The target was a STAS domain-containing protein from Nitrospiraceae.

Target sequence: MSAHDLYSKVAITKTKGVIVVTMQPDLDEEGFDTMCKVVLELTAKTKIKAVVLDFSAVDVLNLLEFQSVKAFLASVRLLGAKTAIVSLKAGSVVYLTEVQAETEGINYFFDLDEALQRFGDREAC

Starting nanobody, numbered sequentially along the chain: QVQLVESGGGLVQAGGSLRLSCAASGYTLSTANVGWFRQAPGKEREGVAAMILFLDITLYADSVKGRFTISRDKGKNTVYLQMDSLKPEDTATYYCAAVDVSVDESDYMHWGQGTQVTVSS

This is the structural model for those sequences.
């Protein structure tokens, strides 16, 4: 996938040492892998406190998709950044709870503002 | 039981080189994402280098890029960190870490005990 194709499907922003990725429901496997490489390279290049995946545009997250997301976030943690997921829809929360999906190492917040306050605060310390 | 053991640390003069090793037992590194971290006294632990299998890429912290090289020997179940052009700022305890990328039971990150690297000016 070309860089032009990725930027038409994924929003990646950096604010105060936090990378925010706005997930899209139509991102295929190749697009997901390209997004992962871009985010991981950016995380390695700079001092990144956290990577946050925003699922506000995604209605349903099945177990296979969640496992791919976990593998990506585990890779982020190998670079020393914290990881978070925000804005999961209620159906996804219920589903992942019922299948007892493992979530070790991932922080969950109701929305992006809460995540940014948690990770973006105390930058000067 | 899973055990990661670092070795190869020591005292070296600035500009010198060291090669760290991380040997695994009870765990197969060839199917894992692997990485190196370091922690100086009084500082937070930081990531140094990682090999990410599902993307077939290798990544480095900007502070070590061009000087450090992570690699793996599948036959010895061992991961290495070659450290060249060492600086006093590289002084730290170095840890290897591994995360299994296969199946949903083993997302747990495994850590070694650490090996000390001291770079004198």
């Amino acid at each position: 996938m070309s860089a032009h194709d990725l930027y038409s499907k994924v929003a990646i922003t950096k604010t105060k040492g936090v990378i925010v990725v706005t997930m899209q429901p139509d991102l295929d496997e190749e697009g997901f892998d390209t997004m992962c490489k871009v985010v991981l390279e950016l995380t390695a290049k700079t001092k990144i406190k956290a990577v946050v995946l925003d699922f506000s545009a995604v209605d349903v997250l099945n177990l296979l998709e969640f496992q791919s997301v976990k593998a990506f976030l585990a890779s982020v943690r190998l670079l020393g950044a914290k990881t978070a997921i925000v804005s999961l829809k209620a159906g996804s929360v219920v589903y992942l709870t019922e299948v007892q999906a493992e979530t070790e190492g991932i922080n969950y917040f109701f929305d992006l503002d809460e995540a940014l306050q948690r990770f973006g605060d105390r930058e000067a310390c | 039981q899973v055990q990661l053991v670092e070795s190869g640390g020591g005292l070296v003069q600035a500009g010198g080189s060291l090669r760290l090793s991380c040997a695994a037992s009870g765990y197969t590194l060839s199917t894992a994402n692997v990485g190196w971290f370091r922690q100086a006294p009084g500082k937070e632990r930081e990531g140094v280098a990682a090999m990410i299998l599902f993307l077939d890429i290798t990544l480095y912290a900007d502070s070590v890029k061009g000087r450090f090289t992570i690699s793996r020997d599948k036959g010895k179940n061992t991961v290495y960190l070659q450290m060249d052009s060492l600086k006093p700022e590289d002084t730290a305890t170095y840890y290897c870490a591994a995360v299994d990328v296969s199946v949903d039971e083993s997302d747990y990150m495994h850590w070694g005990q650490g090996t000390q690297v001291t770079v004198s000016s």

Every structure and outcome here was computed, and none was measured in a laboratory.

## Mutant 1: position 55

The first mutant had proline in place of Leu55, a binder residue in CDR2 that packed against the target's Asp33, Cys36 and Lys37. Predicted affinity fell sharply, and no reliable pose emerged. Proline probably covered less of this helix and constrained the loop. The starting design remained the reference.

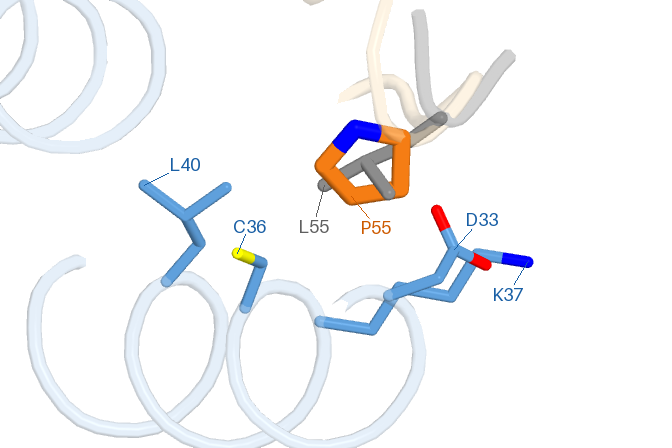
Proline in place of Leu55 near target Asp33, Cys36, Lys37 and Leu40, with the old side chain gray, the new one orange and the target's residues blue. In every panel, a dashed line is a polar contact in that particular model; the text goes by what most predictions agree on, which may be fewer bonds.

## Mutant 2: positions 55 and 104

Isoleucine in place of the same Leu55 came with tyrosine in place of the binder's Asp104, a CDR3 residue with no consistent target contact. This pair ranked far lower and could not be docked with confidence. Position 55 may need leucine's particular shape, though the tyrosine could also have been responsible.

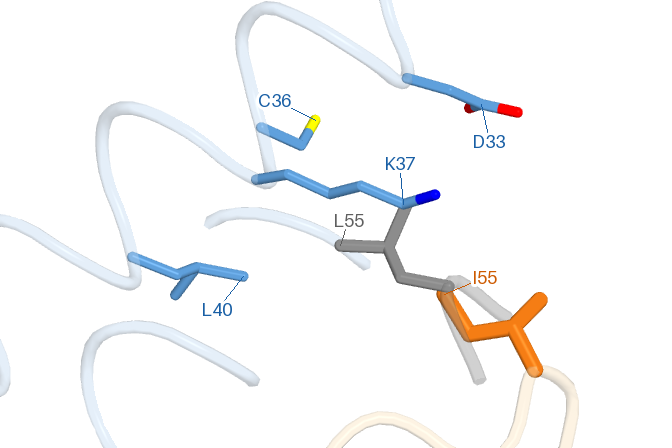
Isoleucine in place of Leu55, laid onto the reference pose, near target Asp33, Cys36 and Lys37.

## Mutant 3: positions 54 and 109

The binder received leucine in place of Phe54, which lay against target Cys36, Ala71 and Phe72, and glutamine in place of Met109, which rested on target Arg77 and Leu78. It was predicted to bind much more weakly, with no dependable pose. Both changes plausibly reduced nonpolar packing, but their effects could not be separated.

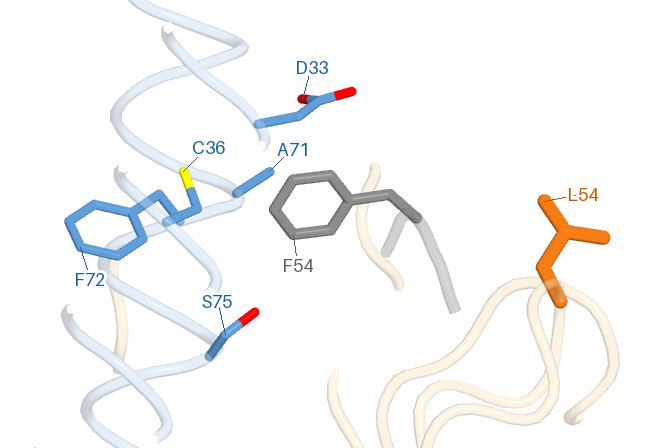
Leucine in place of Phe54, laid onto the reference pose, near target Cys36, Ala71 and Phe72.

## Mutant 4: position 108

Next came histidine in place of Tyr108, whose ring in CDR3 leaned on the target's Glu104. Predicted affinity rose, and this mutant became the reference. Histidine kept the packing and added a hydrogen bond to Glu104, probably because its shorter ring placed a donor within reach of the acidic loop residue.

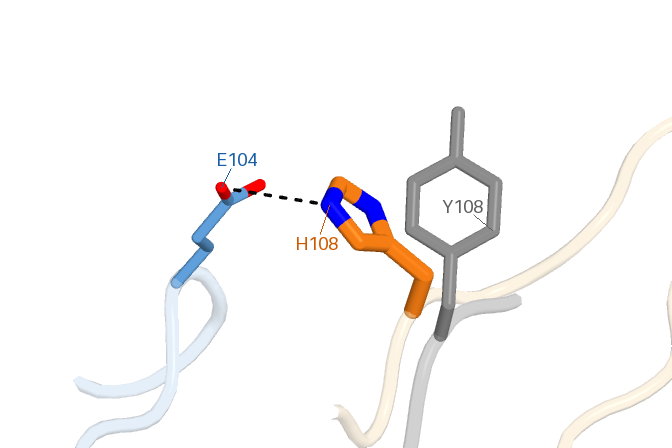
Histidine in place of Tyr108 beside target Glu104.

## Mutant 5: positions 54 and 107

This mutant combined valine in place of Phe54, the binder's contact with target Cys36, Ala71 and Phe72, and glutamine in place of Asp107. The aspartate had touched target Lys70 and Thr103 and formed a salt bridge with Arg77. The combination ranked far lower. Val54 made no lasting contact, and Gln107 retained only Lys70. Losing either the aromatic packing or the charge pair could explain the drop.

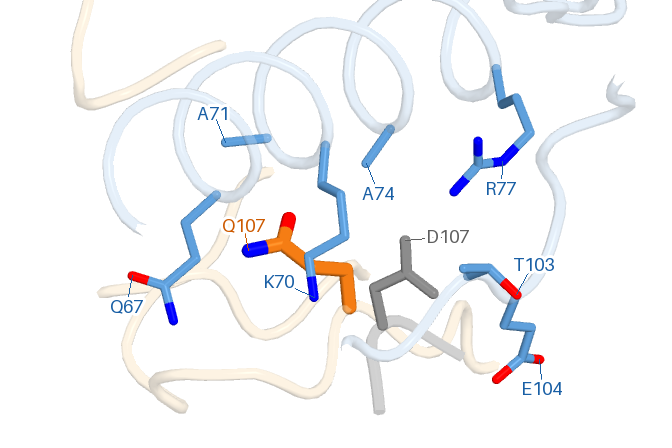
Glutamine in place of Asp107 near target Lys70, Arg77 and Thr103.

## Mutant 6: position 35

In CDR1, the binder took asparagine in place of Gly35, which only grazed target Leu78. Much weaker binding was predicted. Asn35 packed on Leu78 and hydrogen-bonded to its backbone, but the binder's Phe54, Val99 and His108 lost contacts with target Cys36, Ala74 and Glu104, respectively. A side chain here probably wedged the surfaces apart, showing how a local gain can cost more elsewhere.

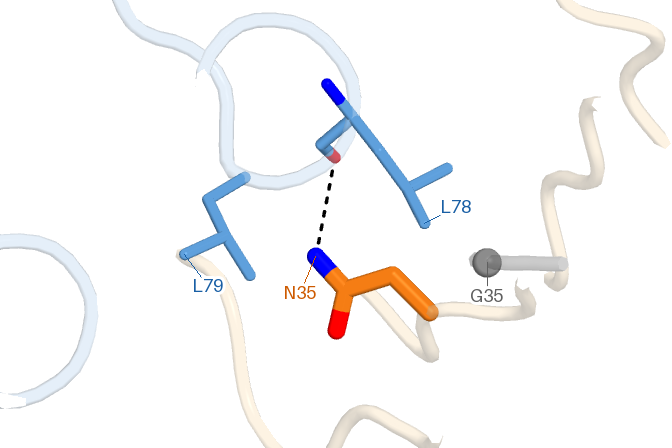
Asparagine in place of Gly35 near target Leu78 and Leu79.

## Mutant 7: position 59

The change was valine in place of Leu59, a CDR2 residue lying against target Leu40, Glu41 and Leu79. Predicted affinity fell. Valine kept the leucine contacts but lost Glu41, while the binder's Val101 picked up target Lys70. The shorter side chain apparently spanned this patch less well.

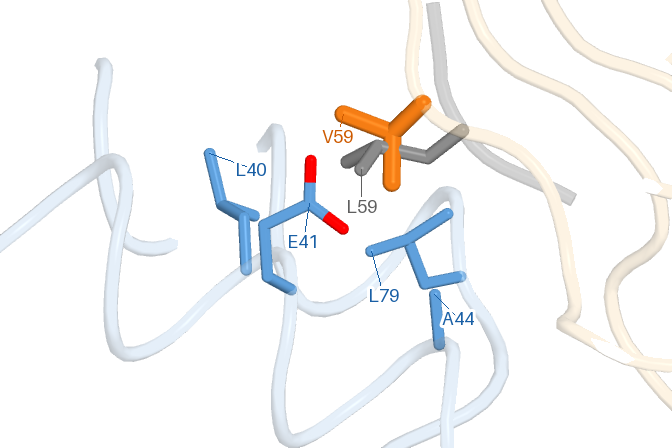
Valine in place of Leu59 near target Leu40, Glu41 and Leu79.

## Mutant 8: position 103

CDR3 was given proline in place of Val103, which just brushed the target's Lys70. The mutant was predicted to bind more tightly and became the reference, carrying His108 with it. Pro103 packed against target Gln67. That contact came and went in later models, so stiffening of the loop may have mattered as well.

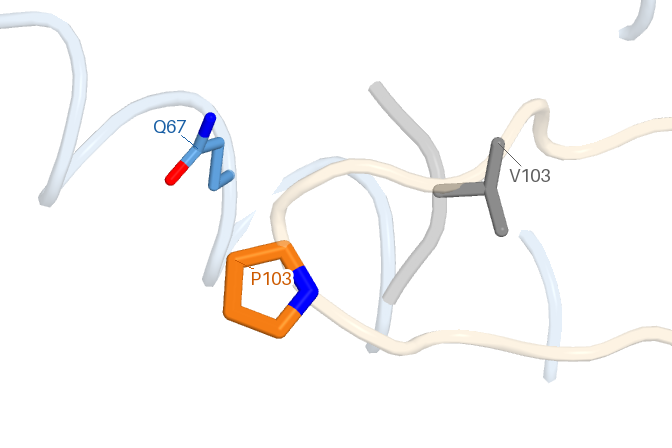
Proline in place of Val103 near target Gln67, with the old binder laid onto the new pose.

## Mutant 9: position 33

This binder had valine in place of Asn33, a CDR1 residue that hydrogen-bonded to target Ser75 and packed on Leu78. It ranked far lower, and its placement was uncertain. Valine's side chain cannot hydrogen-bond, which suggested that this spot beside Ser75 suited a polar group.

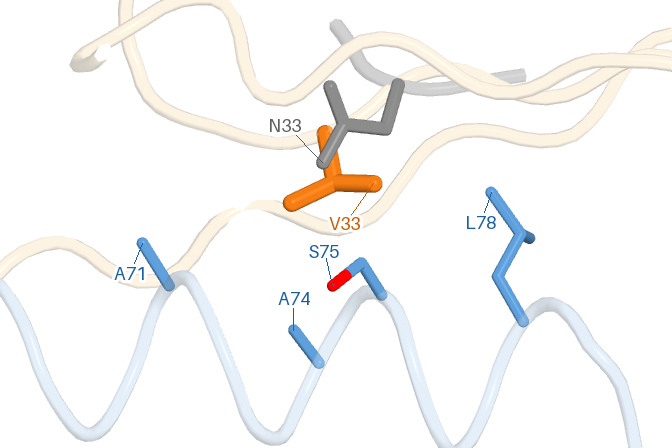
Valine in place of Asn33 near target Ser75 and Leu78.

## Mutant 10: position 109

Tyrosine in place of Met109 altered the CDR3 residue resting on target Arg77 and Leu78. Predicted affinity dropped steeply, leaving no trustworthy pose. Methionine's slender, flexible, nonpolar chain may have fitted where a rigid ring could not, a reading also compatible with the earlier result for polar glutamine.

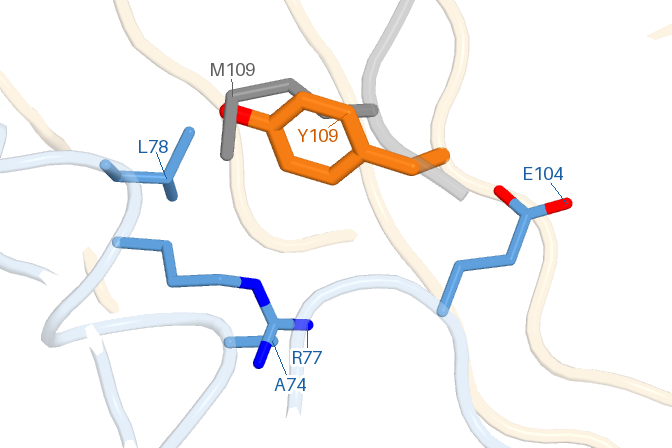
Tyrosine in place of Met109 near target Arg77 and Leu78.

## Mutant 11: positions 33 and 106

Phenylalanine in place of Asn33, the binder's link to target Ser75 and Leu78, was paired with alanine in place of Ser106, which lightly touched target Glu104. The result was predicted to bind far more weakly and had no convincing pose. This echoed the nonpolar valine at position 33, although the alanine may have contributed.

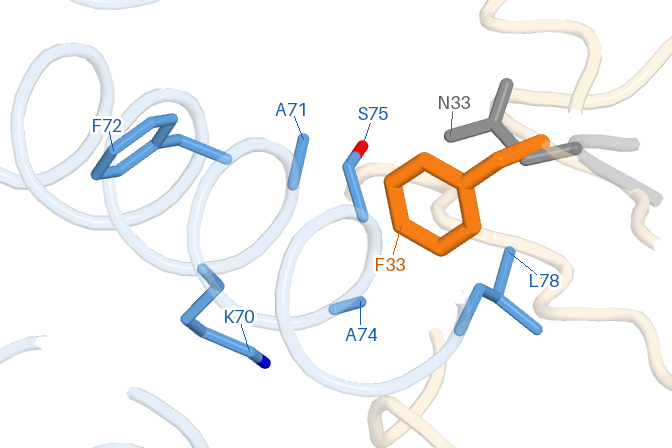
Phenylalanine in place of Asn33 near target Ala74, Ser75 and Leu78.

## Mutant 12: positions 54 and 101

The binder carried tryptophan in place of Phe54, which now packed on target Ala71 and Phe72, and threonine in place of Val101, which touched Ala71. This mutant ranked higher and became the reference, with both changes kept.

Trp54 retained the old contacts, reached target Cys36 and hydrogen-bonded to Ser75, while Thr101 stayed on Ala71. The binder's Ile57 gained target Leu40, but its Asn33 lost the bond to Ser75 and its Glu105 lost a backbone hydrogen bond to target Lys70. The larger ring may have filled the space between helices while taking over Ser75, though neither change was tested alone.

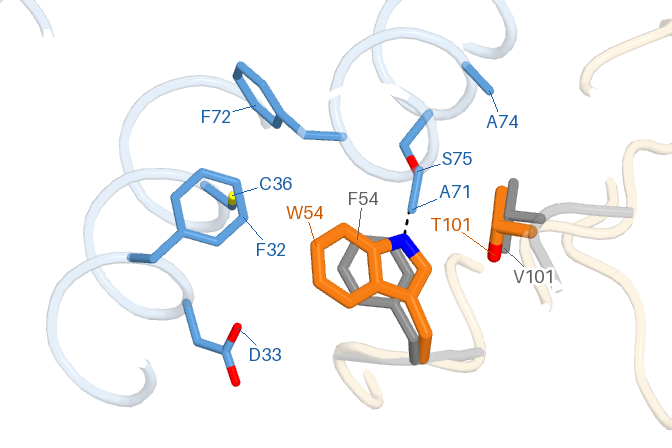
Tryptophan in place of Phe54 and threonine in place of Val101 near target Cys36, Ala71, Phe72 and Ser75.

## Mutant 13: positions 101 and 107

Within CDR3, proline in place of Thr101, which lay on target Ala71, accompanied glycine in place of Asp107. That aspartate paired with target Arg77, touched Lys70 and Thr103, and hydrogen-bonded to the backbone of Glu104 despite their like charges. Predicted affinity declined. Pro101 hardly reached Ala71, and Gly107 made only a backbone hydrogen bond to Arg77. The missing salt bridge was a plausible cause, but proline may have shared the cost.

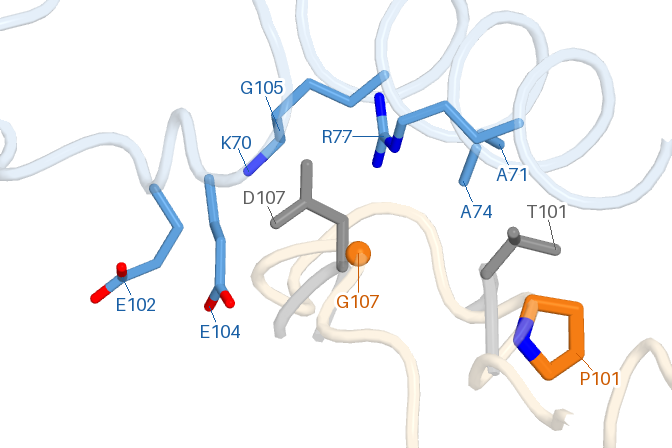
Glycine in place of Asp107 and proline in place of Thr101 near target Lys70, Ala71, Arg77 and Glu104.

## Mutant 14: positions 57 and 59

CDR2 took threonine in place of Ile57, which packed on target Lys37 and Leu40, and arginine in place of Leu59, which covered target Leu40, Glu41 and Leu79. The mutant ranked much lower, and the binder shifted on the target.

Thr57 only skimmed target Lys45, while Arg59 touched Ala44 and hydrogen-bonded to the backbones of Thr43 and Leu79. Other contacts rearranged, with the binder's Trp54 leaving target Ala71 and its Phe37 leaving Gly80. The new polar bonds apparently could not replace the hydrophobic packing around Leu40.

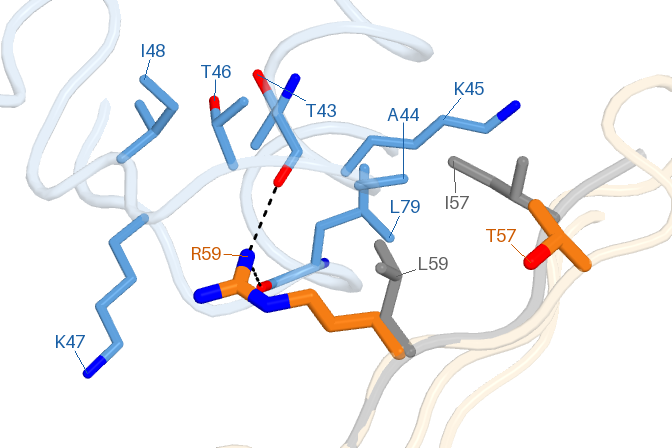
Arginine in place of Leu59 and threonine in place of Ile57 near target Thr43, Ala44, Lys45 and Leu79, with the old binder laid onto the new pose.

## Mutant 15: positions 34 and 54

Leucine in place of Val34, a binder residue at the fringe of target Leu78, came with phenylalanine in place of Trp54, which contacted target Cys36, Ala71, Phe72 and Ser75. Weaker binding was predicted. Leu34 remained marginal, whereas Phe54 lacked the Cys36 contact and Ser75 bond. The binder's Ile57 also lost target Leu40, though its Glu105 regained Lys70. With Thr101 still present, this supported a role for tryptophan, without excluding a penalty from leucine.

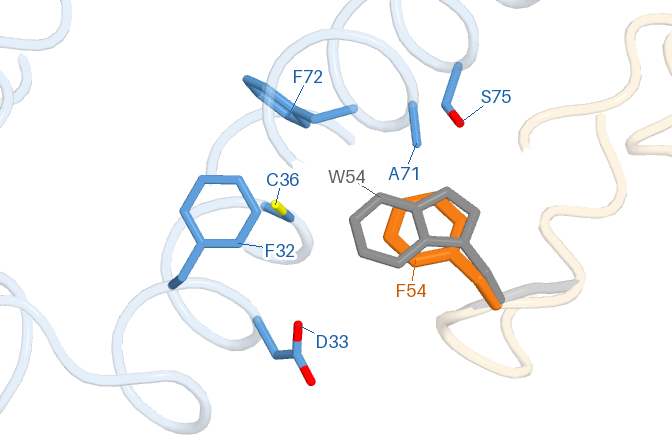
Phenylalanine in place of Trp54 near target Cys36, Ala71, Phe72 and Ser75.

## Mutant 16: positions 33 and 52

The changes were glutamate in place of Asn33, by now only grazing target Leu78, and valine in place of Ile52, a CDR2 residue against target Ser75. Predicted affinity was essentially unchanged, so the reference stayed. Val52 kept its contact, and Glu33 brushed Ser75 and Leu78. Position 33 may have tolerated glutamate because it was polar, or because Trp54 now supplied the bond to Ser75.

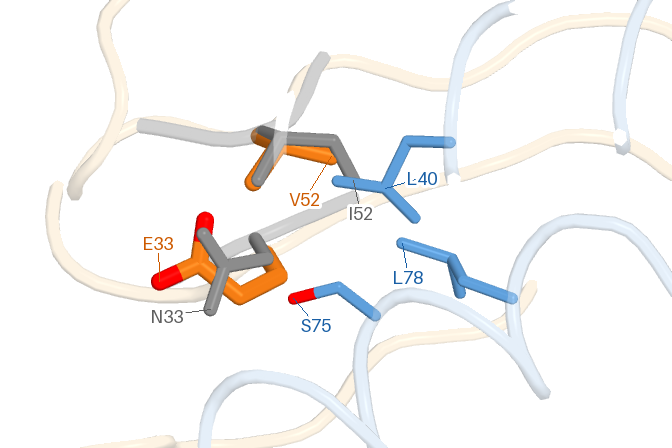
Valine in place of Ile52 and glutamate in place of Asn33 near target Leu40, Ser75 and Leu78.

## Mutant 17: position 57

Valine in place of Ile57 shortened the binder side chain lying on target Lys37 and Leu40. It ranked about level with the reference and was not kept. Val57 held Lys37 but lost Leu40. Gains elsewhere, including the binder's Ile52 on target Leu78 and its Leu59 on Ala44, may have compensated.

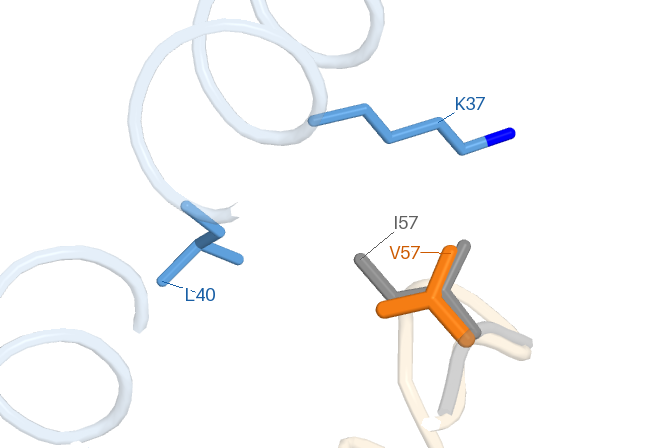
Valine in place of Ile57 near target Lys37 and Leu40.

## Mutant 18: position 34

CDR1 received proline in place of Val34, which scarcely touched target Leu78. Predicted binding held about steady, and the reference stood. Pro34 was just as peripheral, suggesting that this side chain contributed little to the interface.

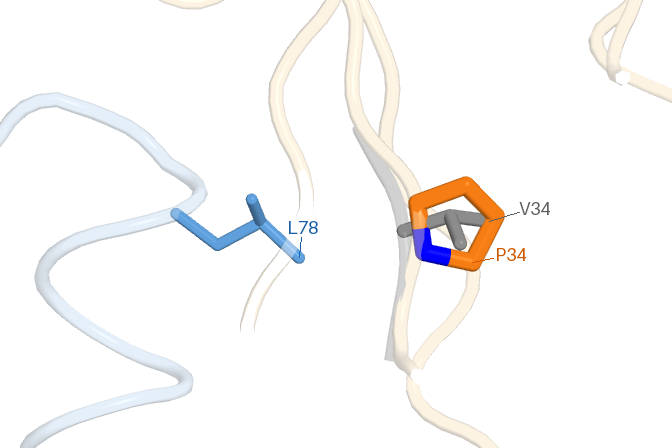
Proline in place of Val34 near target Leu78.

## The final design and its target

Mutant 12 was the best overall and ranked far higher than the start. It carried Trp54, Thr101, Pro103 and His108 in a confidently modelled interface.

Final sequence: QVQLVESGGGLVQAGGSLRLSCAASGYTLSTANVGWFRQAPGKEREGVAAMILWLDITLYADSVKGRFTISRDKGKNTVYLQMDSLKPEDTATYYCAAVDTSPDESDHMHWGQGTQVTVSS

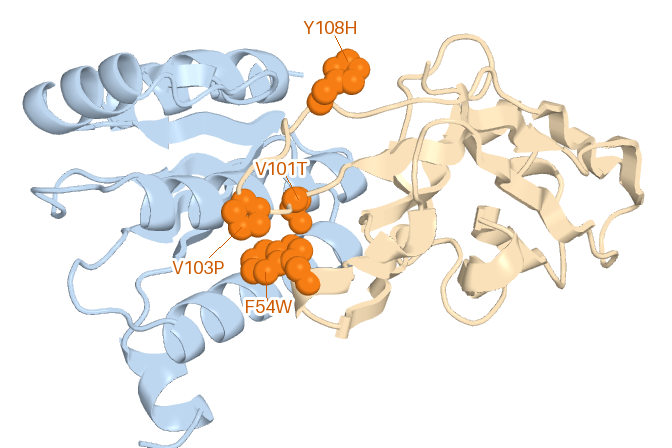
The whole final complex, with the target pale blue, the binder pale orange and the side chains that differ from the start as orange spheres.

The predictions favored a largely hydrophobic CDR2 against the target's helices. Binder position 54 did best with tryptophan, which packed on target Cys36, Ala71 and Phe72 and hydrogen-bonded to Ser75. Leucine was preferred at 55 and 59, and either isoleucine or valine served at 57. Around target Leu78, the binder did best with glycine at 35 and flexible methionine at 109, alongside framework Phe37.

Elsewhere in CDR3, the predictions favored aspartate at 107 opposite target Arg77, histidine at 108 opposite target Glu104, and proline at 103. A salt bridge from framework Glu46 to target Lys47 was present in both the starting and final designs but was never tested.

The changes to avoid, on these predictions, were proline at 55, valine at 59, asparagine at 35, tyrosine at 109 and nonpolar residues at 33, at least alongside Phe54. Smaller residues at 54, polar ones at 57 and 59, and loss of the charge at 107 also looked unfavorable, though each was seen only in combination with another change.